# A nanobody against a bacterial reactive intermediate/imine deaminase

Target deaminase sequence: MEEKHAFQTDKAAITGGPYSQAIIHNGLIYTSGQGAIDPKTNQISLGTIEEESKLAMENLRIILEEAGSSLDKVLKVTVYLIDMREYGRFNEVYKKFFEKNPPARTCVQAAKLPFGARVEIDVIACV

Starting nanobody, numbered sequentially along the chain: EVQLVESGGGLVQPGRSLTLSCAASGFTFSSYVMGWYRQAPGKQRELVAAIWNRLTMYADSVKGRFTISRDNAKNSIYLQMNSLRPEDTALYYCAKIPSIYPDAYDTDEDNYWGQGTQVTVSS

The two are predicted to dock like this:
């Protein structure tokens, strides 16, 4: 039985609290929730659902690629939106990252998200 | 008891800089989001900047000009204010923010506040 390993890269947004950026175990990577944090400055960059979704997805892509994975290896995506009325606009950004064989997905509305963000996303992917 | 003591305010000319400081006591400093809010005459208190660990957030009106920082060893946060403008004139408050989602305005009644330090930007 293999022990879990914390994964971290300075090329994506840092964690702000007591959790790992990602965990790798048994050939899978489990990311923490990613949001609208600029990976170069670690500033929270709130904006439109389009802008925040793009940043969240870019942070996920960076984490996966630095770990030896990629977006096309994602199995499951969990999406938290602050306002389900923005679901269609979110999807227009999201679909550009998953054009072939998109992963399974859950999307729910949250009462609040950290830092007042509009979206937070985590993934599970093959490594 | 939570205590937040702001300092460093003053009268400055437009384009100049000030550094605000806030000394905190009465709680586990490193465990909380800390922030700066400001209140101009006749306006609501608004978020200027917040910091949790090394993550930062800024109001659009100050982004690129103001920098928040914290020193957990000194239980202090700072606000470096560069390129000051007359519209930055306000009473600046240090805040202990008990949640991880500081509101843009002072609508969360769970924040703890200092007494404020006045910043006046005038020719």
């Amino acid at each position: 039985m293999e022990e879990k390993h914390a994964f971290q890269t300075d090329k994506a947004a840092i964690t702000g609290g007591p959790y790992s950026q990602a965990i790798i175990h048994n050939g899978l990577i489990y990311t923490s929730g990613q949001g609208a944090i600029d990976p170069k400055t670690n500033q929270i960059s709130l904006g439109t659902i389009e802008e925040e979704s793009k940043l969240a997805m870019e942070n996920l892509r960076i984490i996966l690629e630095e770990a030896g994975s990629s977006l096309d290896k994602v199995l499951k995506v969990t999406v938290y939106l602050i306002d389900m009325r923005e679901y269609g606009r979110f999807n227009e950004v999201y679909k550009k990252f998953f054009e072939k064989n998109p992963p399974a997905r859950t999307c729910v509305q949250a009462a609040k998200l950290p830092f007042g963000a509009r979206v937070e996303i985590d993934v599970i992917a093959c490594v | 008891e939570v205590q937040l003591v702001e300092s460093g305010g003053g009268l400055v000319q437009p384009g100049r800089s000030l550094t605000l400081s806030c000394a905190a006591s009465g709680f586990t400093f490193s465990s909380y989001v800390m922030g700066w809010y400001r209140q101009a005459p006749g306006k609501q208190r608004e978020l200027v900047a917040a910091i949790w660990n090394r993550l930062t957030m800024y109001a659009d009106s100050v982004k690129g000009r103001f920098t928040i920082s914290r020193d957990n060893a000194k239980n202090s946060i700072y606000l470096q204010m560069n390129s000051l403008r007359p519209e930055d004139t306000a009473l600046y408050y240090c805040a202990k923010i008990p949640s991880i989602y500081p509101d843009a305005y002072d609508t969360d009644e769970d924040n703890y506040w200092g007494q404020g330090t006045q910043v006046t930007v005038s020719s």

All structures and binding outcomes were predicted from computer models of the interface, and none was measured.

## 1. Met57→Phe + Tyr105→Phe

The binder's Met57 lay against target Ile44 and Leu46, while Tyr105 had no stable partner. Computationally, the candidate bound comparably to the starting design, which remained the template. Phe57 kept both contacts, suggesting that this nonpolar patch tolerated a ring, although binder Trp52 lost its hydrogen bond to the target's Gly16 backbone.

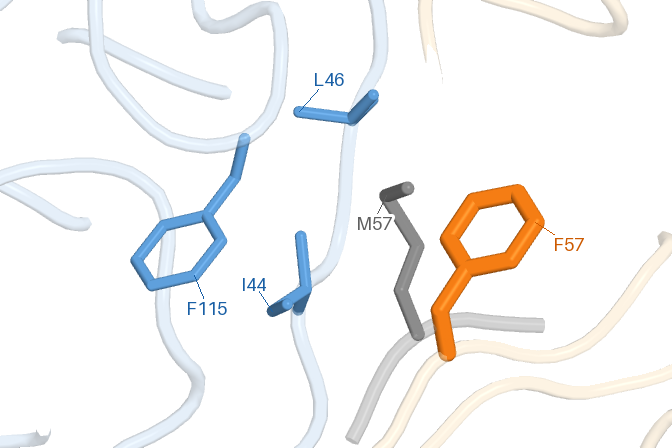
Met57→Phe beside target Ile44, Leu46 and Phe115, with the old side chain gray, the new one orange and target residues blue. Dashes in these pictures mark polar contacts in a single prediction; only those that persist from model to model count as bonds in the text.

## 2. Leu55→Tyr + Tyr101→Val

Leu55, in the binder's CDR2 loop, sat among target Ile14, Gly16, Ile37, Asn42 and Phe115; Tyr101, in CDR3, touched target Lys112. For predicted binding, the replacements were very harmful. No reliable binding mode emerged. Tyrosine may have been too bulky at 55, but losing the ring at 101 could also have mattered.

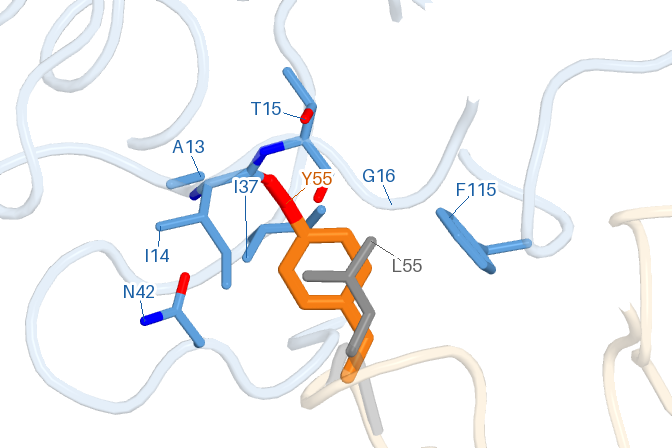
Leu55→Tyr among target Ile14, Gly16, Ile37, Asn42 and Phe115.

## 3. Tyr58→His + Ile100→Leu

Tyr58 rested on target Gln43, while Ile100 touched target Pro114 and shared a backbone hydrogen bond with Phe115. Carrying both replacements, the binder was predicted to bind worse than the template. Its placement was too uncertain for contacts to explain the loss.

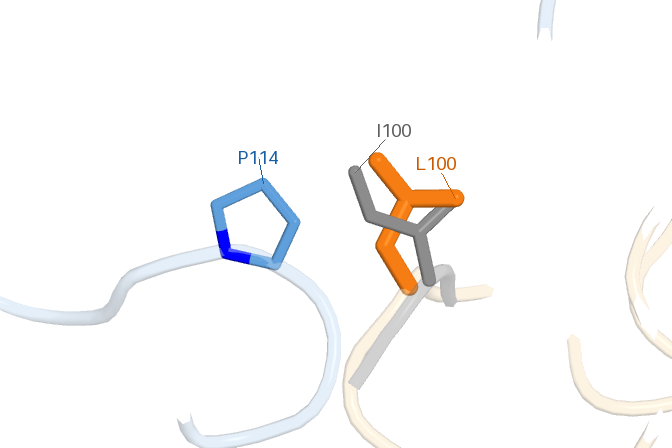
Ile100→Leu beside target Pro114.

## 4. Leu55→Ile + Ile100→Leu

Leu55 occupied the target's patch around Ile14 and Ile37, and Ile100 lay against target Pro114. What followed for modelled binding was enhancement, and this candidate became the template.

Ile55 kept target Ile14 and Ile37 and added Ile44, giving up Gly16, Asn42 and Phe115. Leu100 retained the backbone bond and touched both Pro114 and Phe115 of the target. Binder Tyr101 also gained target Gly116, while binder Met57 left target Leu46. Since both replacements were isomers, the gain probably came from a closer match of shapes, though neither could be credited alone.

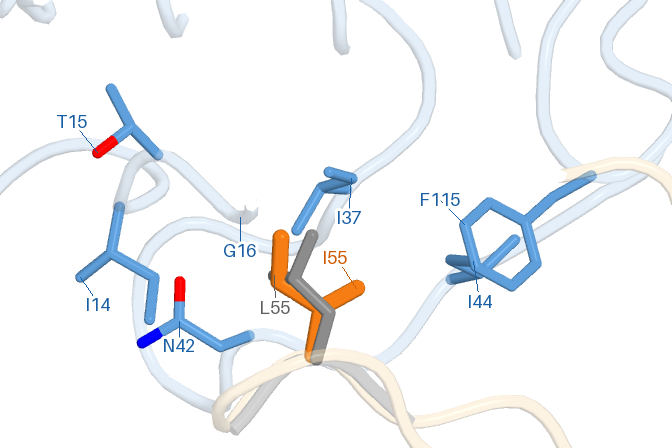
Leu55→Ile among target Ile14, Ile37, Ile44 and Phe115.

## 5. Pro102→Ile + Asp103→Thr

In CDR3, Pro102 touched target Phe115, and Asp103 made no lasting contact. In this variant, the predicted interaction was strengthened, and both replacements entered the template. Ile102 still met Phe115 and Thr103 stayed free, so the contacts did not explain the gain. Releasing proline's backbone constraint or removing a charge may have helped the loop settle.

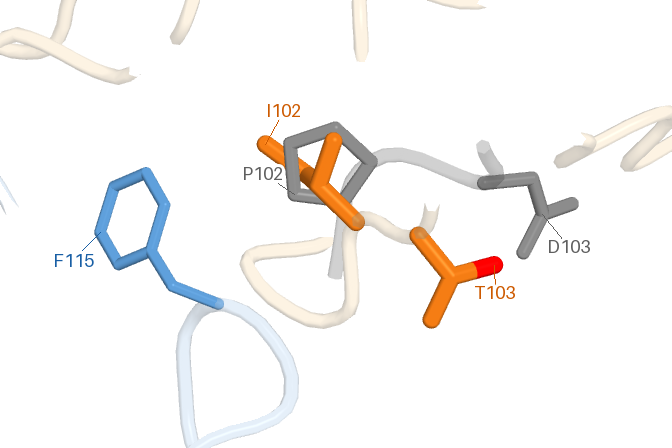
Pro102→Ile + Asp103→Thr near target Phe115.

## 6. Ile55→Val + Ile102→Val

Ile55 contacted target Ile14, Ile37 and Ile44, and Ile102 contacted target Phe115. Computationally, the candidate bound unfavorably compared with the template. The valines kept the same partners, but each was a carbon shorter and perhaps filled its space less completely.

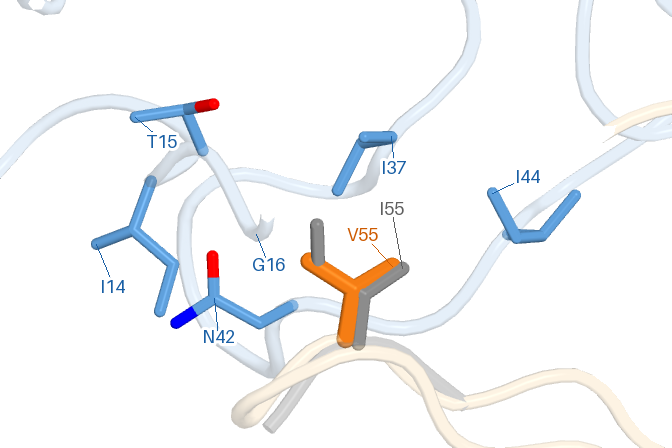
Ile55→Val among target Ile14, Ile37 and Ile44.

## 7. Trp52→Ser + Thr56→Gln

Trp52 covered target Gly16, Gly17, Tyr19 and Phe115 and hydrogen-bonded to the Gly16 backbone. Thr56 paired its backbone with those of target Asn42 and Ile44. For computed binding, the replacements were severely harmful, and the binder could not be placed reliably. Glycines leave their backbone open to a broad ring, which serine presumably could not imitate, although Gln56 may have contributed.

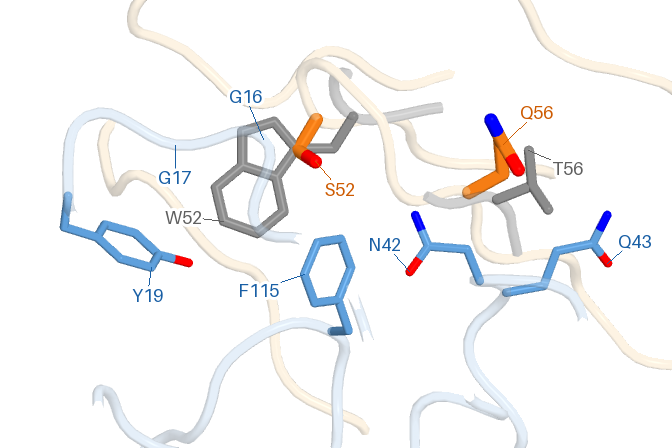
Trp52→Ser + Thr56→Gln near target Gly16, Gly17, Tyr19, Asn42 and Phe115.

## 8. Ile55→Leu + Leu100→Ile

Ile55 sat in the target's isoleucine cluster, and Leu100 spanned target Pro114 and Phe115. Carrying the starting residues again at both positions, the binder was expected to bind worse than the template.

Leu55 resumed its earlier contacts at the expense of target Ile44, whereas Ile100 kept the partners of Leu100. Binder Asn53 lost its packing against target Gly16, and binder Met57 lost a contact it had acquired with target Phe115. The reversal supported candidate 4 and suggested that branching also affected how neighbors fitted.

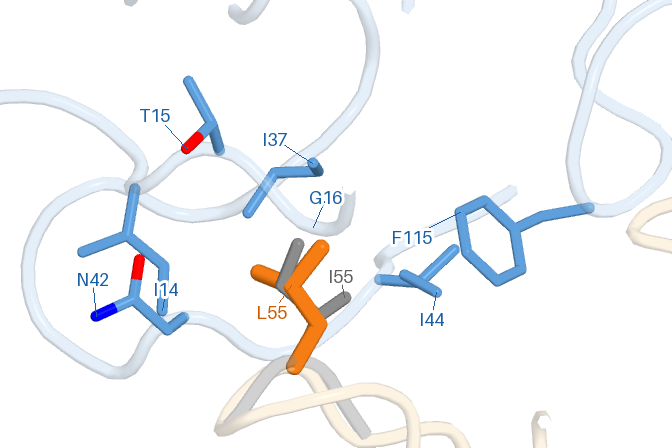
Ile55→Leu among target Ile14, Gly16, Ile37, Ile44 and Phe115.

## 9. Met57→Ala + Tyr101→Thr

Met57 bridged target Ile44 and Phe115, while Tyr101 lay against target Lys112 and Gly116. The predicted consequence for binding was severe impairment. Ala57 reached only Ile44, and Thr101 merely grazed the target loop from Lys112 to Gly116. Both side chains were probably too short to cover the original surface.

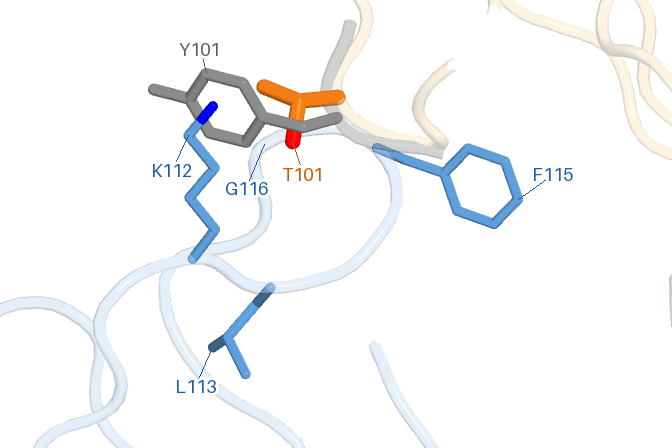
Tyr101→Thr beside target Lys112, Leu113, Phe115 and Gly116.

## 10. Ile55→Leu + Leu100→Gln

Ile55 touched target Ile14, Ile37 and Ile44, and Leu100 touched target Pro114 and Phe115. The prediction for this pair was greatly reduced binding. Gln100 kept the backbone bond but no longer packed against either residue. Leu55 regained its starting contacts, and binder Met57 exchanged target Phe115 for Leu46.

This candidate differed from candidate 8 only at position 100, so its larger loss implied that the proline and phenyl rings preferred a hydrocarbon to a polar amide.

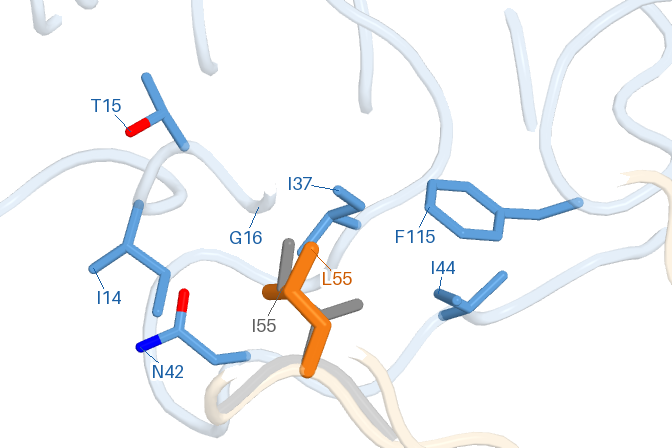
Ile55→Leu among target Ile14, Ile37, Asn42, Ile44 and Phe115.

## 11. Arg54→Tyr + Tyr58→Arg

Arg54 leaned on target Ile14, and Tyr58 on target Gln43. In this variant, the modelled interaction was greatly weakened.

Tyr54 touched target Ile14, Thr15 and Gly16, its backbone hydrogen-bonding to Thr15 and Asn42, while Arg58 hydrogen-bonded to target Gln43. However, binder Asn53 lost its bond to the target's Thr15 backbone, Ile55 traded target Ile14 for Phe115, and Met57 left target Phe115. The new hydrogen bonds apparently did not repay the disturbance to CDR2.

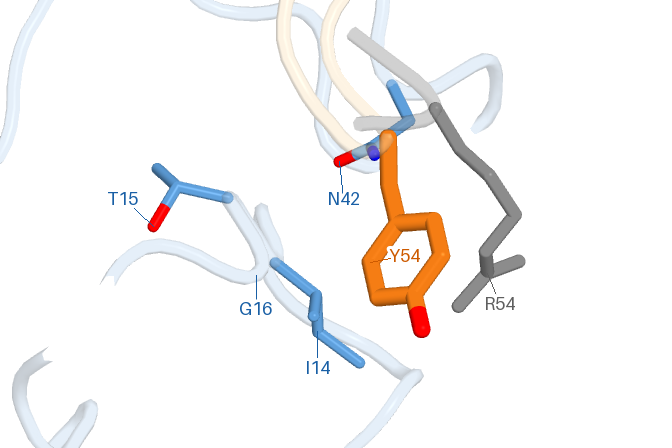
Arg54→Tyr beside target Ile14, Thr15, Gly16 and Asn42.

## 12. Pro98→Ala + Asp110→Tyr

Neither Pro98 nor Asp110, both in CDR3, consistently touched the target. Computationally, the candidate bound comparably to the template, which was retained. The new residues also lacked stable contacts, probably explaining the indifference.

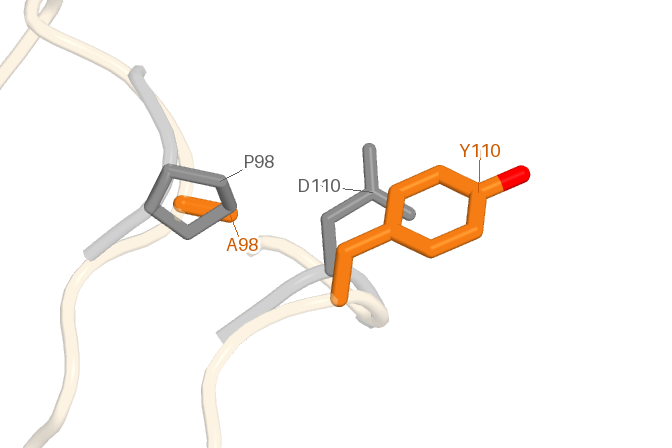
Pro98→Ala + Asp110→Tyr, with no target residue close enough to draw.

## 13. Met57→Leu + Tyr101→Val

Met57 reached target Ile44 and Phe115, and Tyr101 reached target Lys112 and Gly116. For predicted binding, the replacements were harmful. Leu57 kept only Ile44, and Val101 only Lys112. The loss was milder than in candidate 9, suggesting that these more hydrophobic residues preserved some packing but lacked the original reach.

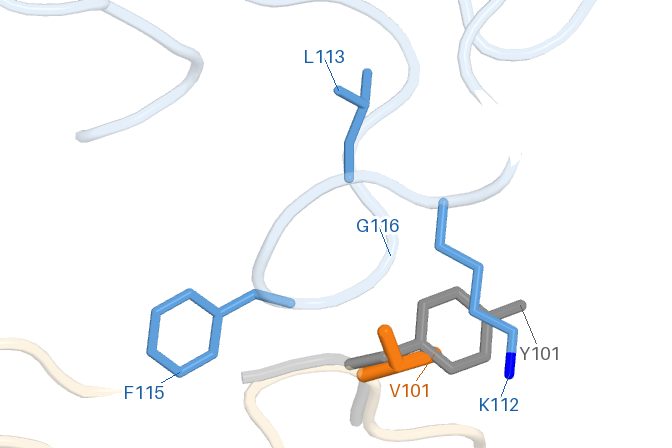
Tyr101→Val beside target Lys112, Leu113, Phe115 and Gly116.

## 14. Ile55→His + Met57→Trp

Ile55 and Met57 both touched target Ile44, within a nonpolar surface that included Ile14, Ile37 and Phe115. Carrying the two rings, the binder was predicted to bind far worse than the template. The model gave no dependable arrangement, leaving histidine's polarity and tryptophan's bulk as possible causes.

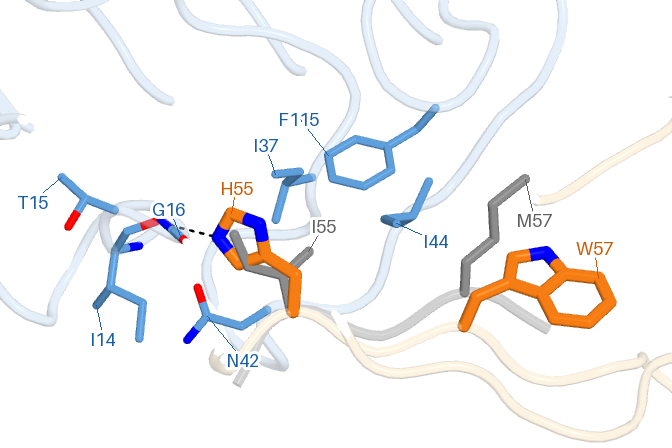
Ile55→His + Met57→Trp near target Ile14, Ile37, Ile44 and Phe115.

## 15. Asn53→Gln + Tyr101→His

Asn53 touched target Gly16 and hydrogen-bonded to the Thr15 backbone; Tyr101 contacted target Lys112 and Gly116. What followed for computed binding was a large impairment.

Gln53 kept Gly16 but lost the hydrogen bond, and His101 kept only Lys112. Binder Trp52 left target Gly17, and target Phe115 met binder Ile55 instead of Met57. The longer amide may have overshot its partner, while the smaller ring covered less surface.

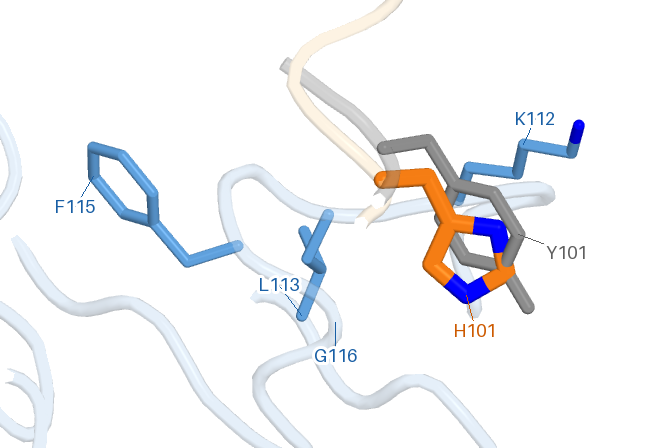
Tyr101→His beside target Lys112, Leu113, Phe115 and Gly116.

## 16. Ile55→Val + Met57→Gln

Ile55 engaged the target's isoleucine cluster, and Met57 linked target Ile44 and Phe115. The prediction was sharply reduced binding. Val55 touched target Thr15, Ile37, Ile44 and Phe115 but missed Ile14, while Gln57 kept only Ile44. Binder Asn53 lost its bond to target Thr15. The loss exceeded that of candidate 6, which also carried Val55, hinting that an amide at 57 suited this surface poorly.

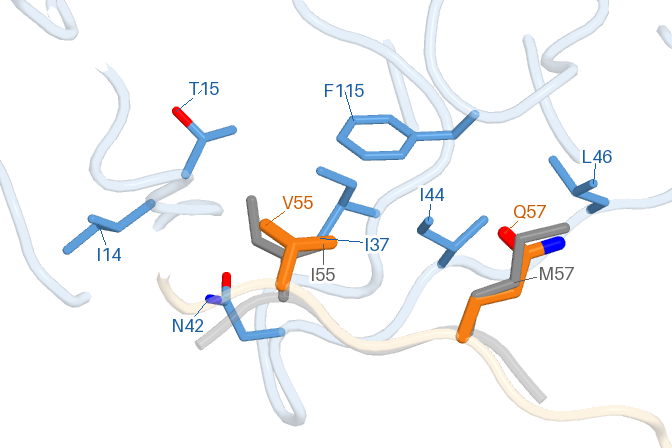
Ile55→Val + Met57→Gln near target Ile14, Thr15, Ile37, Ile44 and Phe115.

## 17. Ala104→Glu + Thr107→Val

Ala104 and Thr107 lay in CDR3 without persistent target contacts. In this variant, the predicted interaction was strengthened, and the candidate became the template. Neither new residue engaged the target steadily, so contacts offered no explanation; an indirect effect on loop shape was possible.

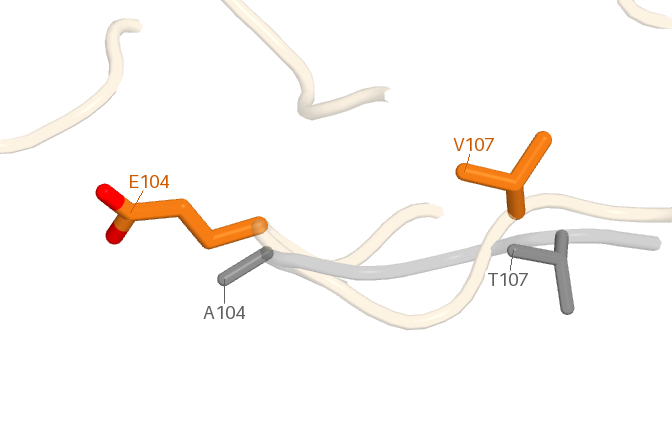
Ala104→Glu + Thr107→Val, with no target residue close enough to draw.

## What the target favored

Candidate 17 was the best design, predicted to bind far better than the start. It carried Leu55→Ile + Ile100→Leu + Pro102→Ile + Asp103→Thr + Ala104→Glu + Thr107→Val.

Final nanobody: EVQLVESGGGLVQPGRSLTLSCAASGFTFSSYVMGWYRQAPGKQRELVAAIWNRITMYADSVKGRFTISRDNAKNSIYLQMNSLRPEDTALYYCAKIPSLYITEYDVDEDNYWGQGTQVTVSS

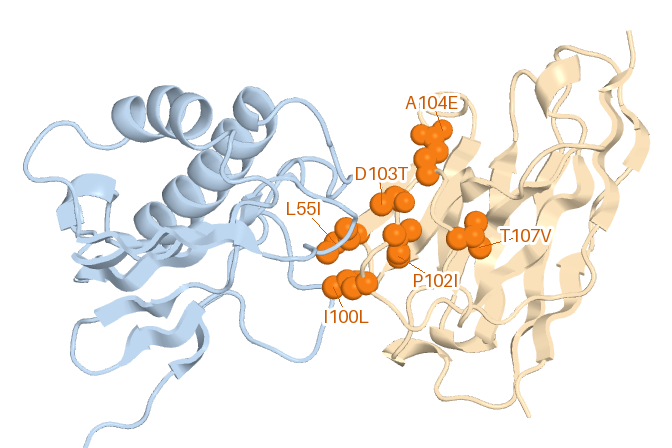
The whole final complex, with the target pale blue, the binder pale orange and side chains differing from the start as orange spheres.

The predictions favored closely fitted nonpolar side chains against the target's loops, supported by hydrogen bonds to its backbone. Because replacements came in pairs, most individual preferences remained inferences.

In the binder's CDR2, they favored the broad Trp52 ring over target Gly16 and Gly17, the short Asn53 amide at target Thr15, branched Ile55 in the isoleucine cluster, and long, nonpolar Met57 between target Ile44 and Phe115. Thr56 supplied backbone pairing, with Arg54 and Tyr58 packing nearby. In CDR3, they favored aliphatic Leu100 and Ile102 around target Phe115, and the large Tyr101 ring against target Lys112 and Gly116.

The changes to avoid, by these predictions, were smaller side chains at binder positions 52, 55 and 101, polar ones at 55, 57 and 100, rings at 55, and new hydrogen bonds gained at the cost of existing packing.